Scientist: What is the target, and where does the binder sit?

Colleague: It is a bacterial GIY-YIG domain-containing protein. A 64-residue minibinder lays two helices across its strands and neighbouring helices. All structures and binding effects here are inferred by computation, not observed.

Scientist: The target sequence is: MDLWHVYILKCCDGTLYTGIAKDVVARVKKHNSGQGAKYTRGRLPVELLYTESVGPHGDALRREMEIKRMSAGKKRKLVYSG

The starting binder, our first baseline, is: QKEKAKEIKKELIKFGNRFQTIVIRIVLKAEKNGDGNKKVSREAEELLKYQQYFVKRVLKKLKQ

Structure prediction before any mutation:
């Protein structure tokens, strides 16, 4: 089983970015080097706030969509409560 | 009870996620600080591998 993770970044403007990766360390470094998503490239540096181990890629994609639909308040609960 | 065992496994996953987040933040800080923290970064990366291996096993058991 491949182990995919969902992660949440805090951008420099205080907004949150949600993504998935097998290697979160490498992915965050890619964001901070300016080689990540367009959204984060304009809002560097980014800080890792949350990771969640999910499992298969499809499950991680579904979890990512679920998190992206959350209100800001619900995302903050997730980040600080798990 | 079987429902309590499933809840305990879910709580272990939540704990593992928070632990993983902390360890990854340590790795990222150590690498930003340069060569002076190479040993810290290597130790943290090993902890991360063990933690992810543990979580993988727990996730497998939850699906069974």

Does a binder with Q20I, T21L and L28E gain or lose affinity?

Colleague: It loses predicted affinity heavily, and cannot be placed reliably. Binder Q20 and T21 originally hydrogen-bond to target T51, while L28 rests against target V28 and K29. Removing polar side chains and charging a packing position could both hurt.

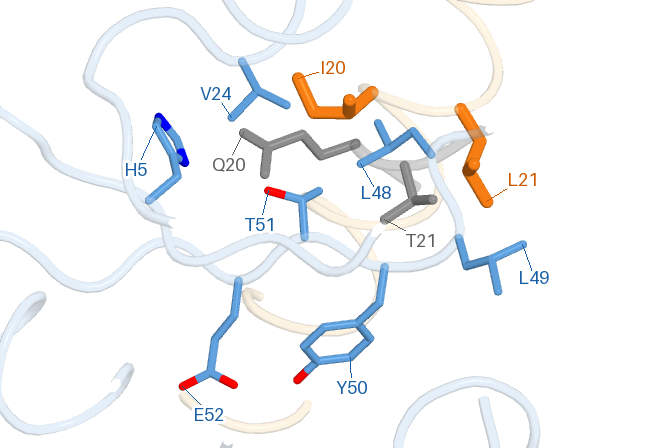
T21L and Q20I (old side chains gray, new orange) are shown with target H5, Y50 and T51 (blue). These views use one predicted model apiece and draw its polar contacts as dashes; the text goes by what most predictions agree on, which may be fewer bonds.

Scientist: Good or bad for binding: Y50K?

Colleague: Good, by prediction, so it enters the baseline. Neither side chain at binder position 50 touches the target steadily, and binder R25 loses its salt bridge to target E47. The contacts don't explain this gain.

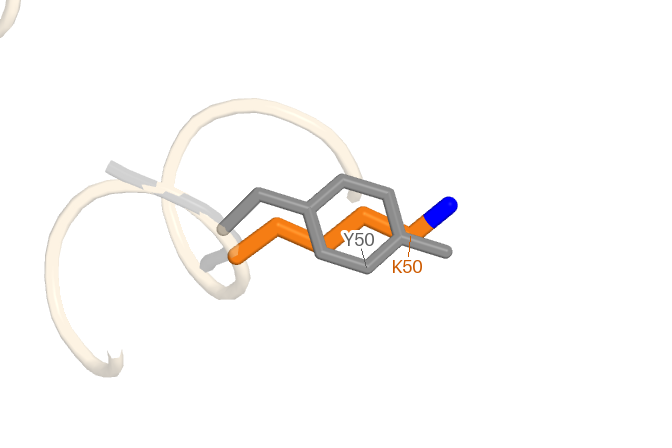
Binder mutation Y50K is shown with no target residue close enough to draw.

Scientist: True or false: R25Y, L28Y and K56L together weaken binding.

Colleague: True, predicted binding is far weaker, with no dependable pose. Baseline R25 hydrogen-bonds to the target backbone at L48 and L49, and K56 at M1. Those bonds may be lost, and tyrosine may crowd the spot binder L28 fills.

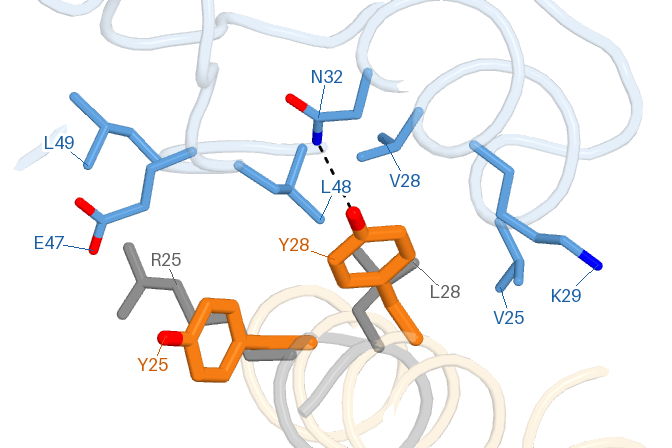
L28Y and R25Y appear with target V28, K29, L48 and L49.

Scientist: Rate V23L, V27I and K56A as positive, negative or null for affinity.

Colleague: Positive, the prediction says, and all three carry forward. Binder position 23 still lacks steady contact, and I27 meets target V25 as valine does. A56 gives up the hydrogen bond to target M1, so that bond seems dispensable, but the source of the gain is unclear.

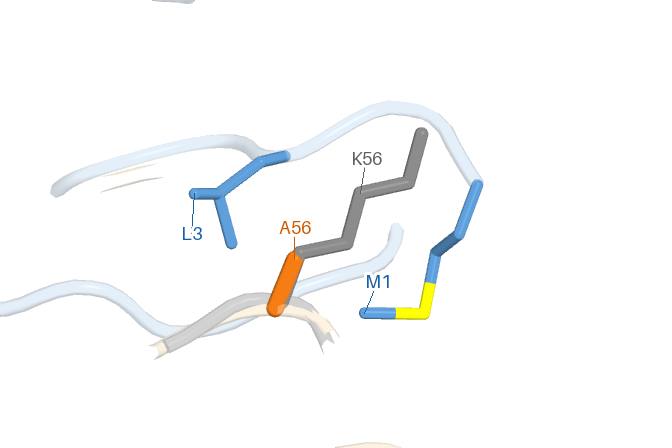
K56A is shown with target M1 and L3.

Scientist: Does K63R gain or lose affinity against that baseline?

Colleague: Neither, as modelled, so K63 stays. Both positive side chains form a salt bridge with target D59, and arginine's extra contact with target P56 brings no evident benefit.

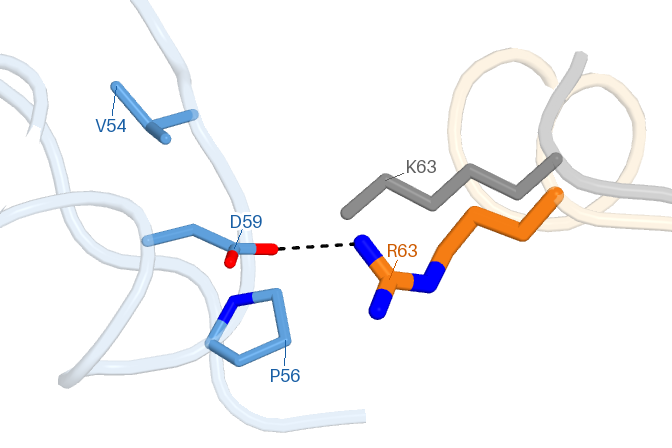
K63R appears with target V54, P56 and D59.

Scientist: Good or bad: Q1S, E31F, Q51N and V55I?

Colleague: Good for predicted binding, and this becomes the baseline. F31 swaps a salt bridge with target K29 for packing, plausibly along lysine's hydrocarbon stem. I55 reaches target S53 better than valine, while binder positions 1 and 51 make no steady contact. Added packing may outweigh the hydrogen bonds that binder Q20 and T21 lose, though no mutation is isolated.

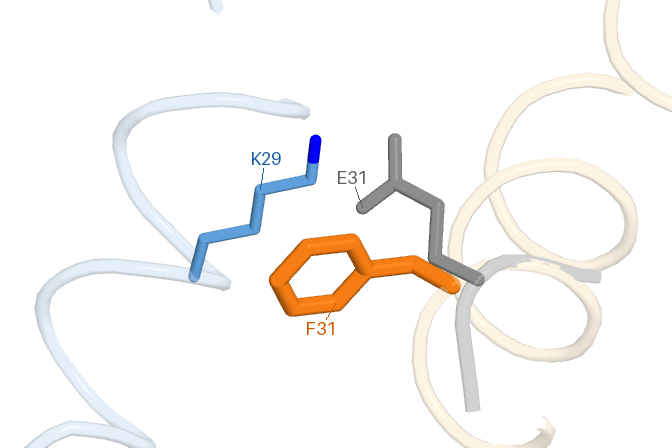
E31F is shown with target K29.

Scientist: True or false: the R25M, F31L, Q52F and L59E variant binds less tightly.

Colleague: True, far less tightly in the prediction. Methionine cannot reproduce R25's salt bridge to target E47, present again in this baseline, or its backbone bond to target L48. Charged E59 also abandons leucine's contacts with target S53 and V54. Either loss could matter.

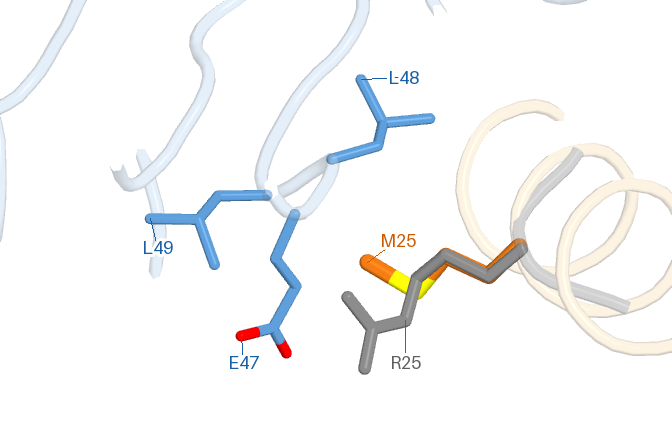
R25M appears with target E47, L48 and L49.

Scientist: How would you rate T21S, F31L and Q52L?

Colleague: Strongly negative for computed affinity. Serine keeps the backbone bond to target T51 but, lacking threonine's methyl group, loses contact with target Y50. L52 leaves target H5, while L31 still meets target K29. Thinner packing is a plausible cause.

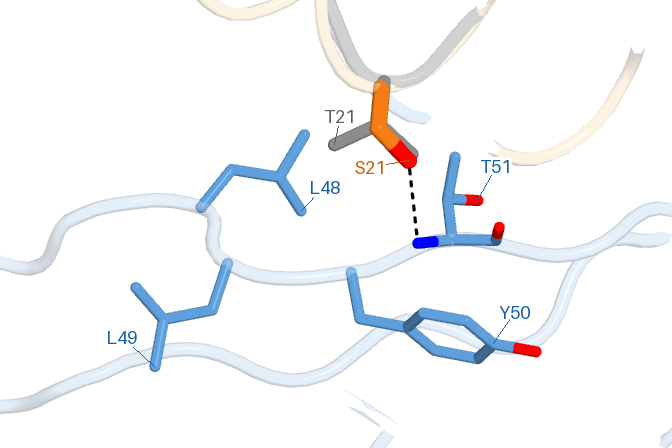
T21S is shown with target Y50 and T51.

Scientist: Is affinity gained or lost with I24V, I55M and L59F?

Colleague: Lost, according to the prediction. The smaller valine no longer reaches target V24, and M55 only grazes target S53. F59 adds contact with target L3, apparently without compensating.

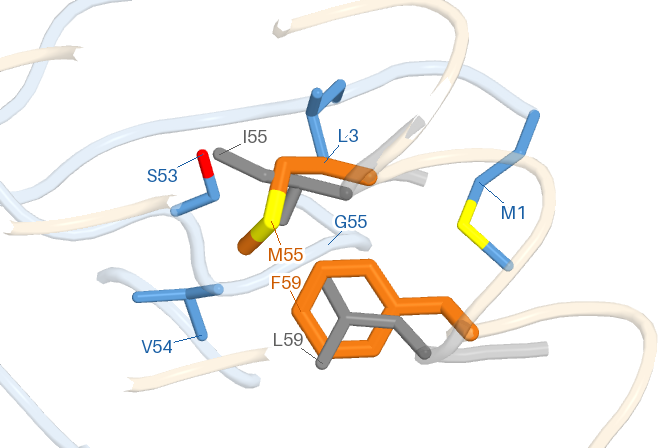
L59F and I55M appear with target L3, S53 and V54.

Scientist: Good or bad: I24V, R25Y, I55V and L59V?

Colleague: Very bad for expected binding. The valines each shorten a side chain, losing or loosening contact with target V24, S53 and V54. Y25 touches target E47 but has no charge to pair with it. These losses probably add up.

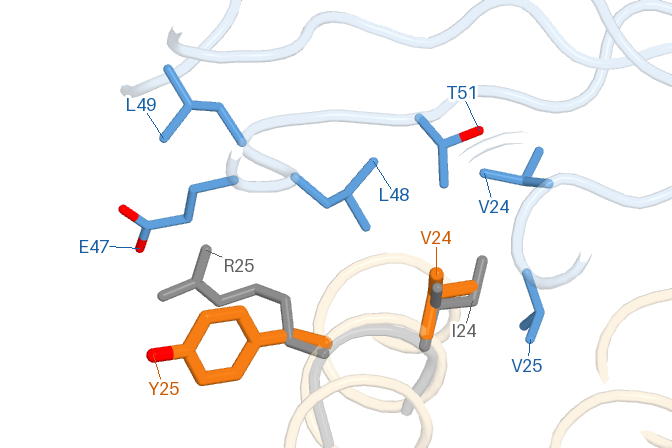
I24V and R25Y are shown with target V24, V25, E47 and L48.

Scientist: True or false: I24F alone weakens binding.

Colleague: True, and the predicted drop is large. Phenylalanine keeps isoleucine's contacts with target V24, V25 and L48 and adds T51, but the binder loses packing elsewhere, at L28, Q52 and A56. The ring may be too bulky for the helices to seat properly.

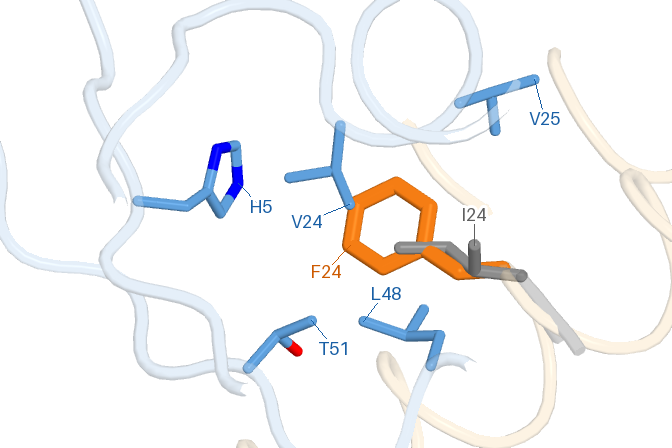
I24F appears with target V24, V25, L48 and T51.

Scientist: Positive, negative or null: Q20W, R25L and Q52F?

Colleague: Sharply negative, as computed, with no trustworthy placement. Baseline Q20 hydrogen-bonds to target S53, and R25 pairs with target E47. Hydrophobic replacements presumably suit those polar partners poorly.

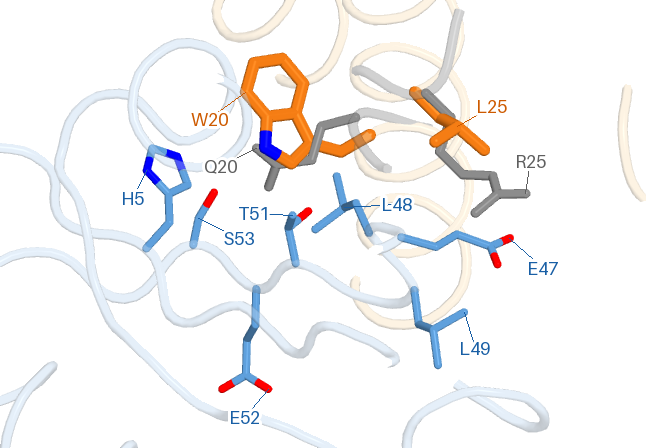
Q20W and R25L are shown with target E47, T51 and S53.

Scientist: Do I13V, R57K and K60E raise or lower affinity?

Colleague: Neither, in the prediction, so the baseline stands. Binder positions 13 and 57 have no steady target contact before or after. E60 picks up target M1, a terminal residue that seems to offer little.

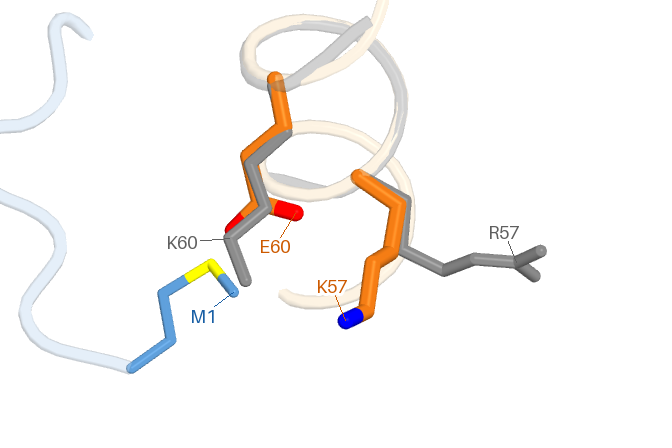
K60E and R57K appear with target M1.

Scientist: Good or bad: R18Y, R25L, I27M and Q52Y?

Colleague: Very bad for modelled binding. Baseline R18 only brushes the target, while I27 and Q52 lie against target V25 and H5. Losing R25's polar bonds is again a suspect, but this round's pose is too uncertain to tell.

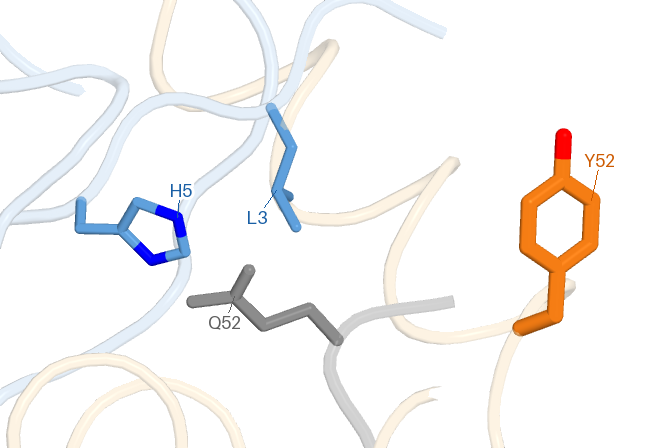
Q52Y is overlaid on the baseline pose with target L3 and H5.

Scientist: True or false: R25W, L28K, I55H and K63Y loosen binding.

Colleague: True, by a wide predicted margin, and no reliable pose emerges. The mutations remove the charges that pair with target E47 and D59, and lysine at binder position 28 might repel target K29.

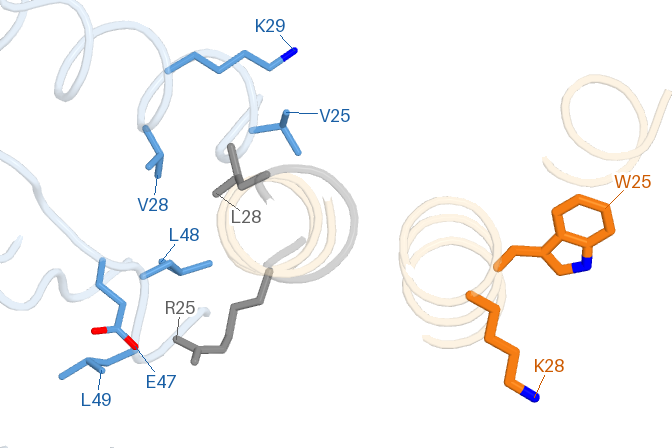
R25W and L28K are overlaid on the baseline pose with target V28, K29 and E47.

Scientist: Rate N17K, F31E and L59I for affinity.

Colleague: Strongly negative, by prediction. K17 trades asparagine's backbone bond at target S53 for bonds to target Y50, T51 and G82, and binder Q20 also lets go of S53. E31 restores the salt bridge to target K29 in place of packing, and I59 loses target V54. The new polar contacts apparently don't repay those losses.

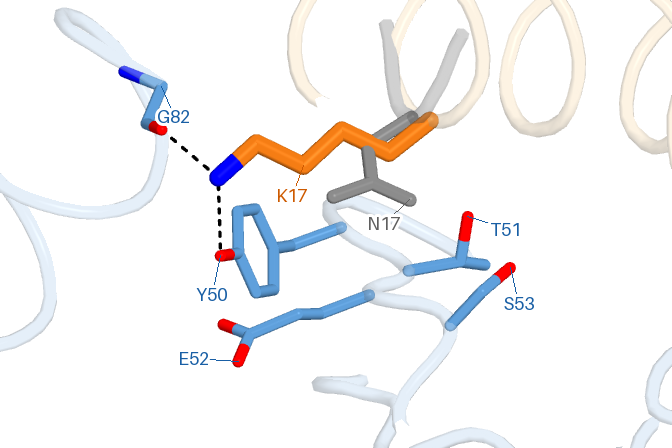
N17K is shown with target Y50, T51, S53 and G82.

Scientist: Which design is best overall?

Colleague: The one carrying Q1S, V23L, V27I, E31F, Y50K, Q51N, V55I and K56A. It is predicted to bind far better than the start, with a confidently modelled interface. Its sequence is: SKEKAKEIKKELIKFGNRFQTILIRIILKAFKNGDGNKKVSREAEELLKKNQYFIARVLKKLKQ

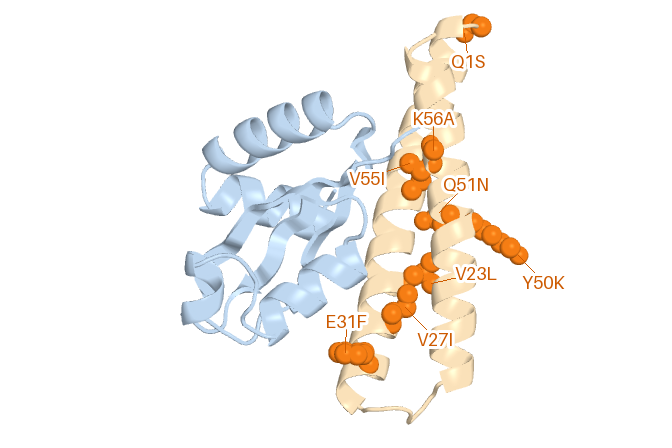
The final complex shows the target in pale blue, the binder in pale orange and its mutated side chains as orange spheres.

Scientist: So what does this target want from a binder?

Colleague: The predictions favor polar side chains along the target's strands: binder N17 and Q20 bonding to target S53, T21 to the backbone of target T51, and R25 to target E47 and L48. At binder position 63, lysine or arginine serves target D59.

They also favor well-fitted hydrophobic side chains: binder I24, I27, L28 and F31 along the target helix from V24 to K29, I55 and L59 over target S53 and V54, and small A56 by target L3.

They disfavor phenylalanine at binder position 24, the clearest single-mutation warning. Replacing binder R25 or Q52, charging positions 28 or 59, and trimming packing residues to valine also look risky, though those mutations only ever appear alongside others.